The target is a response regulator receiver domain-containing protein from Edaphobacter.

Target sequence: MKTTVLLADDHPSLLEAATAILNPHFDIVGTATDGAMLVSEALRLRPDVIVTDITMPVLNGIEAVSQLRDSNFSATFVFLTVHANEEFLKACLAEGALGYVLKSHMKTHLVAAIQSALKGESYVSPSVV

Starting binder, 63 residues: QPNPNGSLEEYERILAFYEPFVINHLLSDSDDDDDPDFLRAFRDFTSYGELWKIRKAEVEAQQ

Folding the sequences together gives this model.
Amino acid sequence: MKTTVLLADDHPSLLEAATAILNPHFDIVGTATDGAMLVSEALRLRPDVIVTDITMPVLNGIEAVSQLRDSNFSATFVFLTVHANEEFLKACLAEGALGYVLKSHMKTHLVAAIQSALKGESYVSPSVV
Amino acid sequence: QPNPNGSLEEYERILAFYEPFVINHLLSDSDDDDDPDFLRAFRDFTSYGELWKIRKAEVEAQQ
């Protein structure tokens, strides 16, 4: 039985690319295009892993993760983002995320980040640090 | 740096120009993540995507 993933991103082409990268390795049980949809779909689908963008409409990815954590939600969180700065990284880590992956490097970093996070180990794209 | 004063049509044309290159690179078997042409195209593609969203919201608010 494959690990289940819920993927959130408001950029259609990048969402599709991330899905194609993850499909050989994981069961993509759903997608979301904003943070509010991410919260509702996570509660409905109960995925093992949530992969989310930071900058999304309605509710951003950090706020969405915060709401899920406040409800004692037990998923593993991985951020997939264009933001290479420490401020966003620190905010994601403060919410308990185990992965912080640059979208420009998703092809080579994303699967490894999820696999590390499932072992309880952090992964941060090298060019962020 | 993306031009923040463009029209929706201009942004859509720019996005259509970059999208095949960016997506094909992301889905390729290549391991050249640090290709400077790709990184520049990726930055421009995502930045113009945000500008398009902002401009589209402005246009829709006037209707």

Everything said here about structure or binding comes from computational prediction, and none of it has been measured in the laboratory.

The first variant, D33K+D34Q, was predicted to bind worse than the starting design, which remained the running best. Both positions lie in the binder's loop between its two helices. D33 had packed on target H105 and T108 and hydrogen-bonded to T108, while D34 had hydrogen-bonded to H105. With the replacements, the model could not place this loop reliably. One likely factor is charge: K33 puts a positive side chain where an acid had sat, close to the target's own K107.

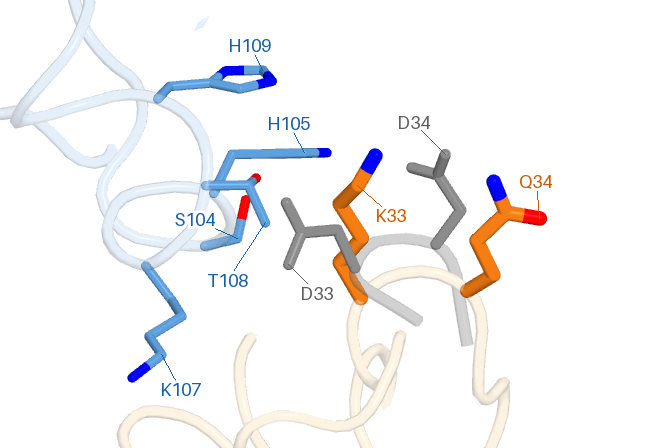
Binder replacements D33K and D34Q, with old side chains in gray, new ones in orange, and target residues S104, H105, K107 and T108 in blue. Dashes in these pictures mark polar contacts in a single prediction; a bond that most other predictions lack is treated as absent in the text.

S28L+F42L ranked lower than the running best in the predictions, so the starting design was kept. S28, at the start of the binder's loop, had hydrogen-bonded to target K107; L28 hardly reached that lysine. F42, on the second helix, had packed on target L14, V82, K103 and S104, and L42 kept all of these except L14. Leucine's side chain cannot hydrogen-bond and is smaller than phenylalanine's, which may account for both losses, though their separate costs are unknown.

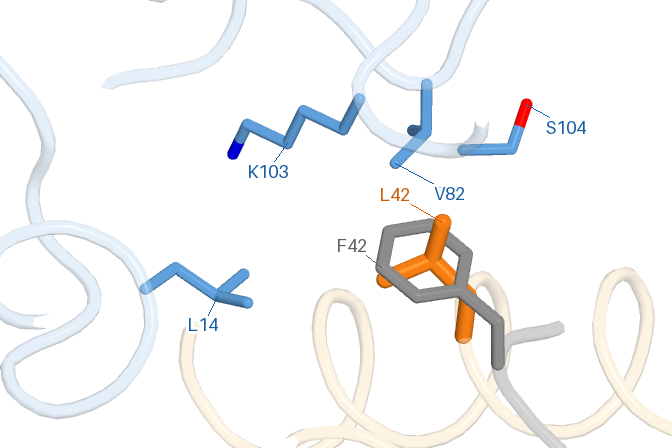
Binder replacement F42L beside target residues L14, V82, K103 and S104.

For S28D+L39Y, predicted affinity decreased, and the starting design stayed in place. D28 made little contact with target K107, despite its opposite charge. On the second helix, L39 had only brushed target S104 and H105, whereas Y39 packed on both and hydrogen-bonded to H105. Meanwhile the binder's D34 lost its own hydrogen bond to H105. The new tyrosine contacts may therefore have partly replaced old ones rather than adding to them.

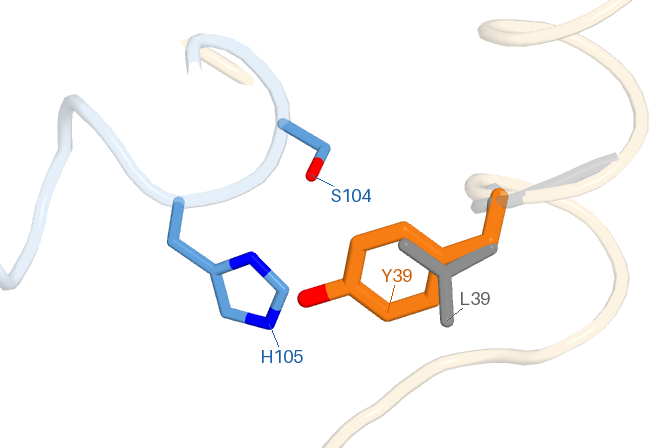
Binder replacement L39Y beside target residues S104 and H105.

D33N+F38M was expected to be a much weaker binder than the starting design, which was carried forward. D33 had contacted target H105 and T108 from the loop, and F38 had packed on target S104 from the start of the second helix. Neither new side chain settled into a dependable position. Asparagine is close to aspartate in size but lacks its negative charge, and methionine lacks an aromatic ring; either loss could matter, and the pair cannot say which did.

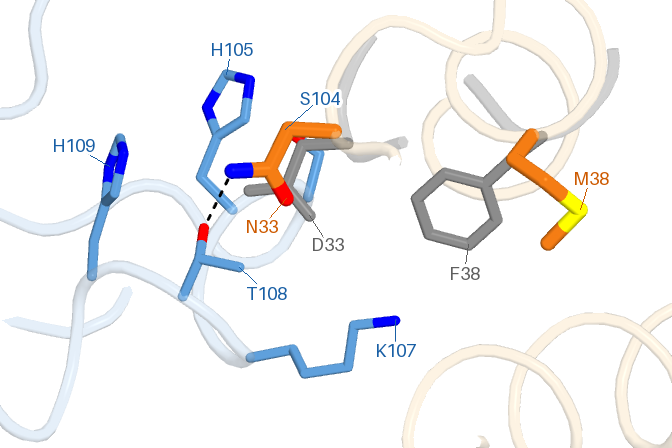
Binder replacements D33N and F38M near target residues S104, H105, K107 and T108.

F45Y+T46R was predicted to diminish binding greatly, leaving the starting design as the running best. These neighbors sit on the binder's second helix, where F45 had packed on target H11 and L14 and T46 on target V82. The prediction gave no trustworthy placement for Y45 or R46. A plausible reason is polarity: the pair brought a hydroxyl and a positive charge to a patch that includes the greasy side chains of L14 and V82.

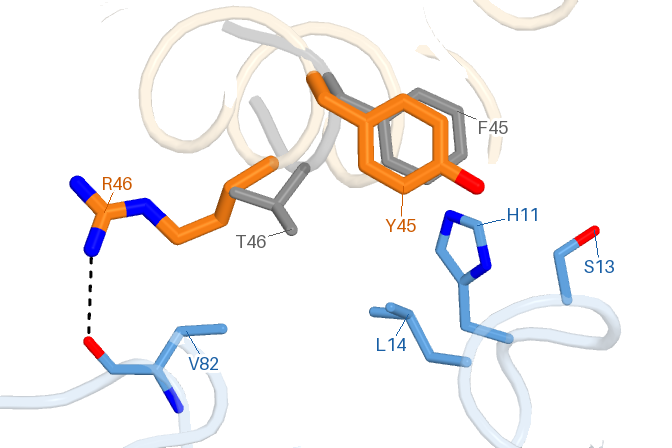
Binder replacements F45Y and T46R near target residues H11, S13, L14 and V82.

L27A+S28T ranked far lower than the running best, still the starting design. L27, near the end of the first helix, had packed on target A17, and S28 had hydrogen-bonded to target K107. Both contacts became unreadable because the modelled interface was uncertain. Alanine offers much less greasy surface than leucine, a likely handicap against A17. Threonine keeps serine's hydroxyl, so the contacts do not explain what S28T contributed.

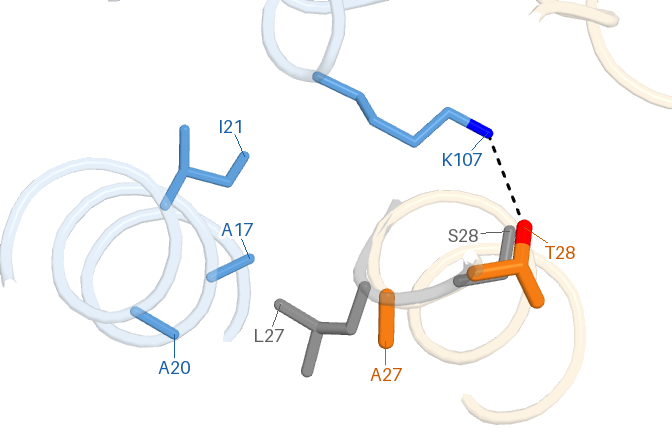
Binder replacements L27A and S28T near target residues A17, A20, I21 and K107.

With L26K+D34N, predicted affinity dropped sharply, and the starting design was retained. L26, on the first helix, had packed on target M106, while D34 in the loop had hydrogen-bonded to target H105. Neither replacement had a well-defined place in the model. K26 exchanges a greasy side chain for a positive one near M106 and the target's K107, which probably suits neither neighbor.

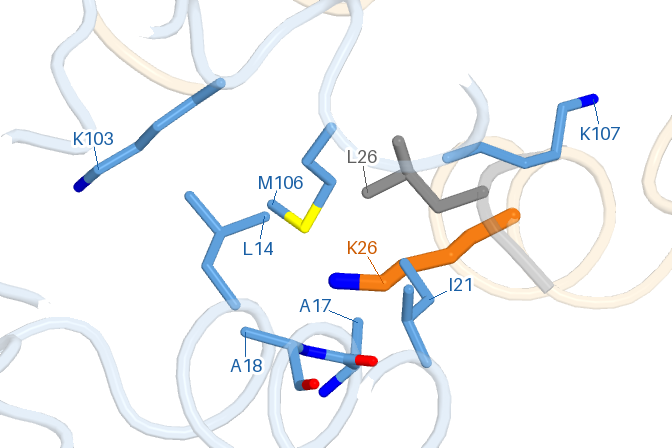
Binder replacement L26K, laid onto the earlier design's pose, near target residues L14, A17, M106 and K107.

E19Q+I23A was predicted to bind far worse than the starting design, which kept its position. Both residues lie on the binder's first helix and had packed on target S13; E19 had also hydrogen-bonded to it. The model no longer held either side chain in a firm position. Trimming isoleucine to alanine removes much of its packing surface, a reasonable suspect, although the loss of glutamate's charge came in the same variant.

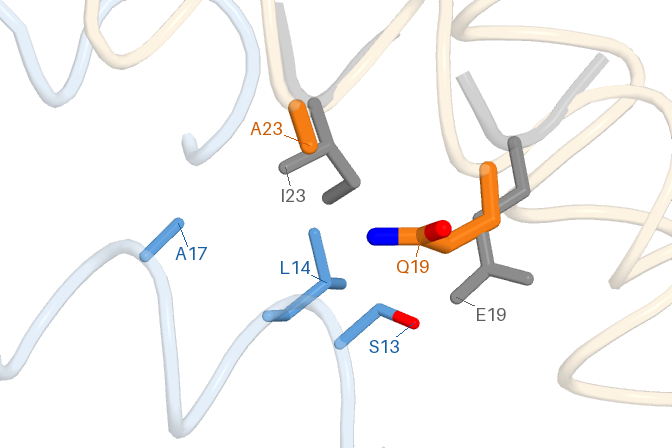
Binder replacements E19Q and I23A beside target residues S13, L14 and A17.

F38L+F45Y was expected to bind much more weakly, so the starting design went forward again. F38 had packed on target S104, and F45 on target H11 and L14, both from the second helix. The new arrangement was too uncertain to read contacts from. L38 gives up the aromatic ring and Y45 adds a polar hydroxyl beside L14. Tyrosine had now fared badly at 45 with two different partners, which raises suspicion without isolating it.

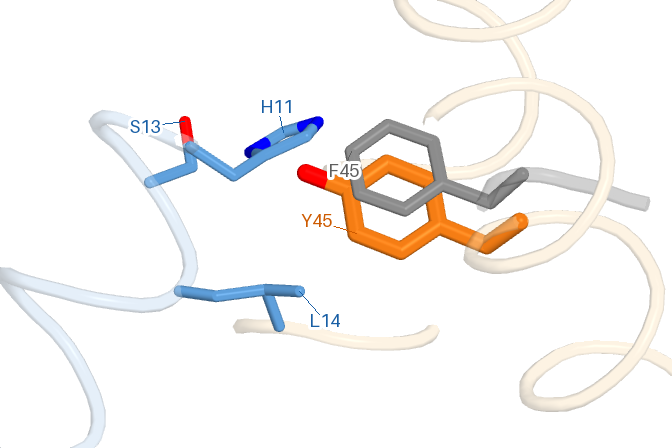
Binder replacement F45Y beside target residues H11, S13 and L14.

F45A+T46A greatly diminished predicted binding, and the starting design remained the running best. In place of F45's packing on target H11 and L14, and T46's on target V82, the prediction showed nothing that could be relied on. Here there was no added charge or polarity to blame. The simplest inference is lost bulk, since alanine is smaller than both originals and the ring at 45 is by far the larger loss.

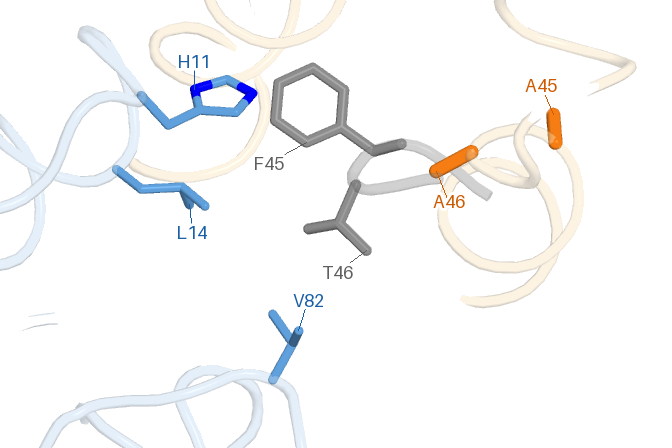
Binder replacements T46A and F45A, laid onto the earlier design's pose, near target residues H11, L14 and V82.

S28G+D34L ranked below the starting design in the predictions and was not carried forward. S28 had hydrogen-bonded to target K107 and D34 to target H105, both from the binder's loop. The modelled loop had no reliable position after the change. Neither glycine nor leucine has a side chain able to form hydrogen bonds, so both polar contacts were probably out of reach.

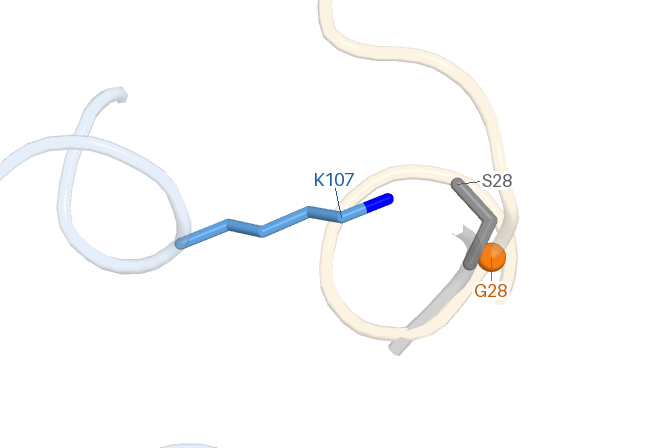
Binder replacement S28G near target residue K107.

S28N+D31A was predicted to bind better than the starting design and became the running best. Both positions are in the loop facing target K107. N28 and A31 each made a backbone hydrogen bond to that lysine, and the binder's D33 gained a salt bridge with it. Backbone hydrogen bonds from H25 and S30 to K107 disappeared, as did D33's packing on target T108. The loop seems to have regrouped around K107, with D33's negative charge a natural match, but the two replacements were not separated.

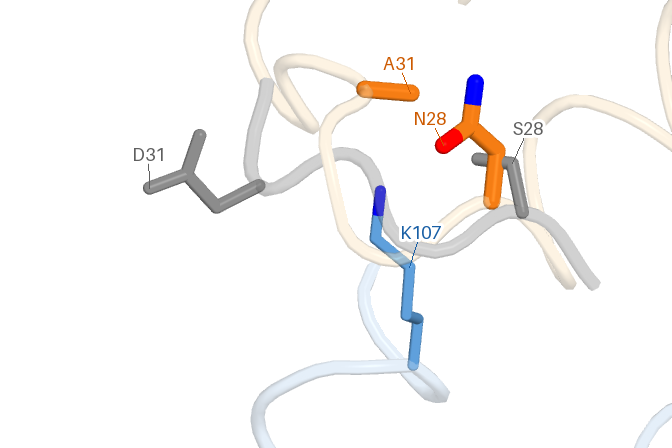
Binder replacements S28N and D31A near target residue K107.

A31Q+F45N, built on that new running best, was expected to be a far weaker binder and was set aside. A31 had hydrogen-bonded to target K107 through its backbone, and F45 had packed on target H11 and L14. Neither contact could be traced with any assurance afterward. N45 is smaller and more polar than phenylalanine, a likely poor match for L14, while the effect of Q31 cannot be told apart.

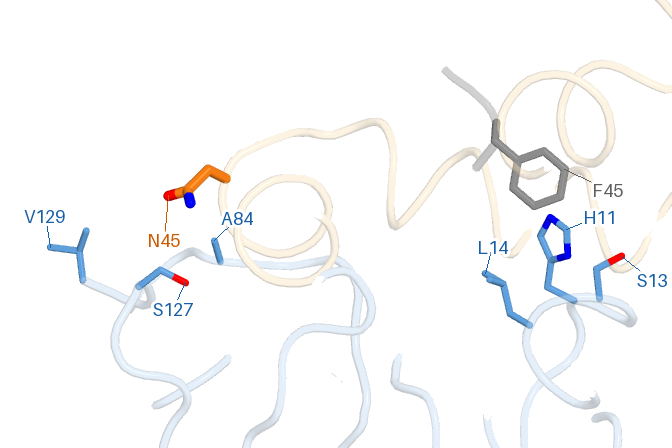
Binder replacement F45N, laid onto the earlier design's pose, near target residues H11, S13 and L14.

F38Y+G49F ranked far higher than the running best and took its place. Both are on the second helix. Y38 kept F38's packing on target S104 and added a side-chain hydrogen bond to that residue's backbone. G49 had hardly met target H11, whereas F49 packed on D10, H11 and P12. Packing by the binder's L27 on target I21 and by F45 on L14 was lost. The added aromatic surface at 49 probably helped, but the share due to each replacement is unknown.

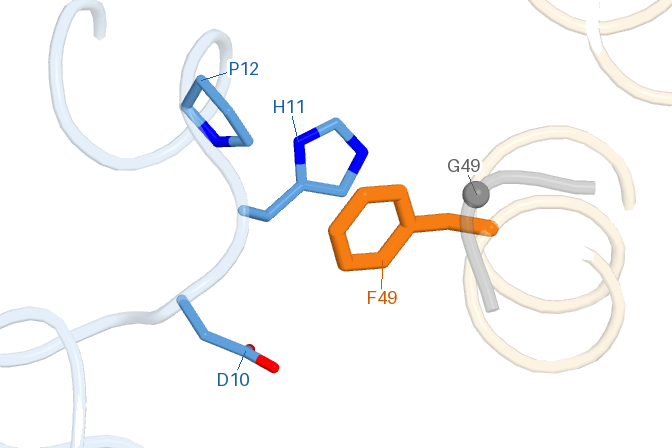
Binder replacement G49F beside target residues D10, H11 and P12.

L26Y+A31Y was predicted to bind much worse than the running best, which stood unchanged. Y26 actually gained contacts: it packed on target A17, M106 and K107 and hydrogen-bonded to the backbone of K103, with a backbone hydrogen bond of its own to K107. Y31, however, hardly met K107, where A31 had made a backbone hydrogen bond. The binder's L27 lost its packing on A17, and D33 lost its salt bridge with K107, though D29 formed one. These losses may outweigh the gains, but the contacts alone do not settle why the drop was so large.

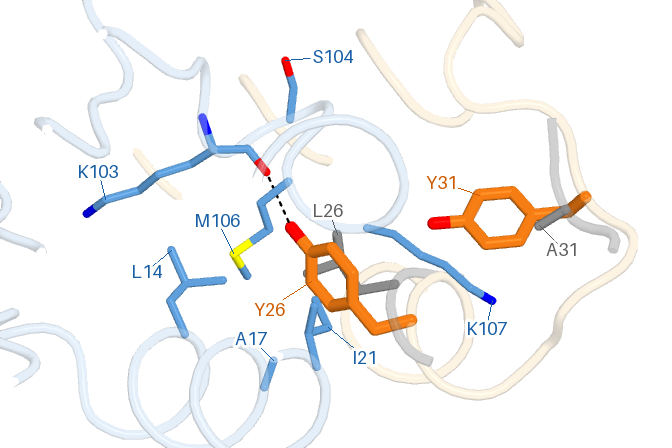
Binder replacements L26Y and A31Y near target residues A17, K103, M106 and K107.

I23A+F49Q brought a large decrease in predicted affinity, and the running best was kept. A23 had no lasting contact with the target, where I23 had packed on S13. Q49 packed on and hydrogen-bonded to target H11 but no longer packed on D10 or P12. The binder's L26 gained packing on A17. Less nonpolar surface at both positions is the likely problem, and one hydrogen bond apparently did not make up for it.

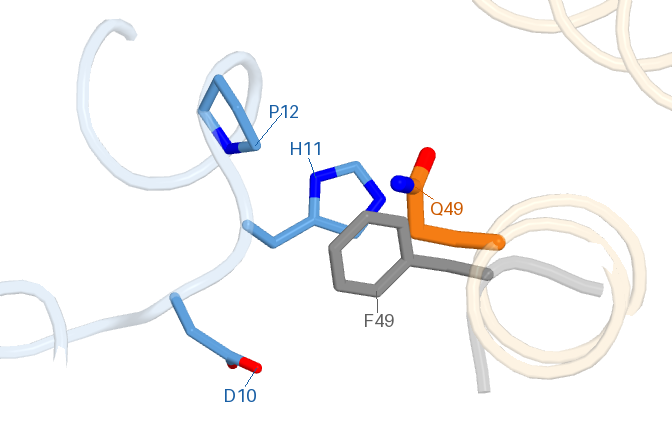
Binder replacement F49Q beside target residues D10, H11 and P12.

L15I+D33E came out level with the running best in predicted binding, so the running best was left as it was. Position 15, on the first helix, had no lasting target contact with either side chain. In the loop, E33 gave up D33's salt bridge with target K107 but kept packing on H105, packed on T108, and hydrogen-bonded to T108 and to the backbone of H105's neighborhood through its own backbone contact with H105. Glutamate keeps aspartate's negative charge, which may be why little changed.

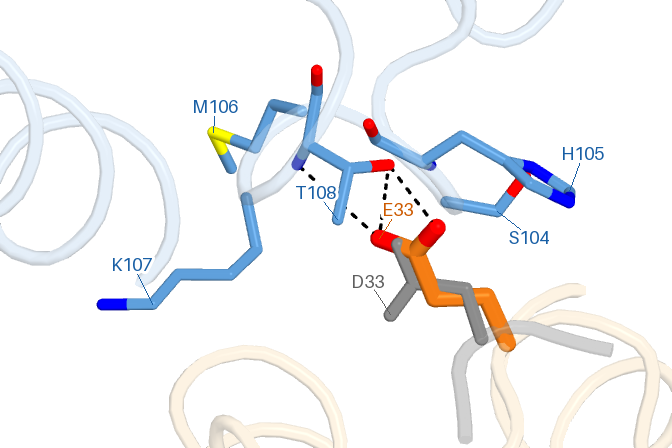
Binder replacement D33E near target residues S104, H105, K107 and T108.

The overall best design is therefore the one carrying S28N, D31A, F38Y and G49F, predicted to bind far better than the starting design.

Best binder sequence: QPNPNGSLEEYERILAFYEPFVINHLLNDSADDDDPDYLRAFRDFTSYFELWKIRKAEVEAQQ

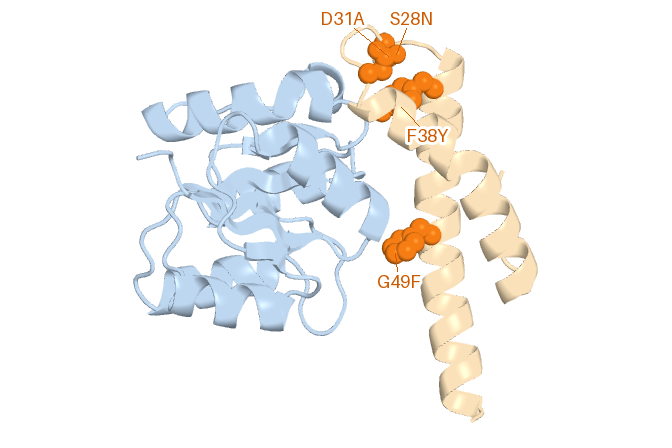
The whole final complex, with the target in pale blue, the binder in pale orange, and the side chains that differ from the start shown as orange spheres.

For this target, the predictions favor a binder that joins greasy helix faces to a polar, acidic loop. On the first helix, they favor leucine at 26 and 27 and isoleucine at 23, facing target M106, A17 and S13. Alanine at 23 accompanied large predicted losses twice, each time with a partner.

On the second helix, they favor phenylalanine at 45, where tyrosine, alanine and asparagine all appeared in much weaker variants, and large aromatics at 42 and 49. Tyrosine at 38 looks suitable beside S104, while leucine and methionine there came with large losses.

In the loop, an acid at 33 suits the surroundings of K107 and T108: glutamate was tolerated, whereas lysine and asparagine came in weaker variants. Aspartate at 34 is the safer choice beside H105. Asparagine at 28 with alanine at 31 is the favored pairing near K107. K53's salt bridge with target D10 is worth keeping, though it was never tested.

What to avoid, on this evidence, is shrinking the greasy contacts, placing polar groups at 45, or putting positive charge near K107. Most replacements were tried in pairs, so these are leanings rather than proven rules for single positions.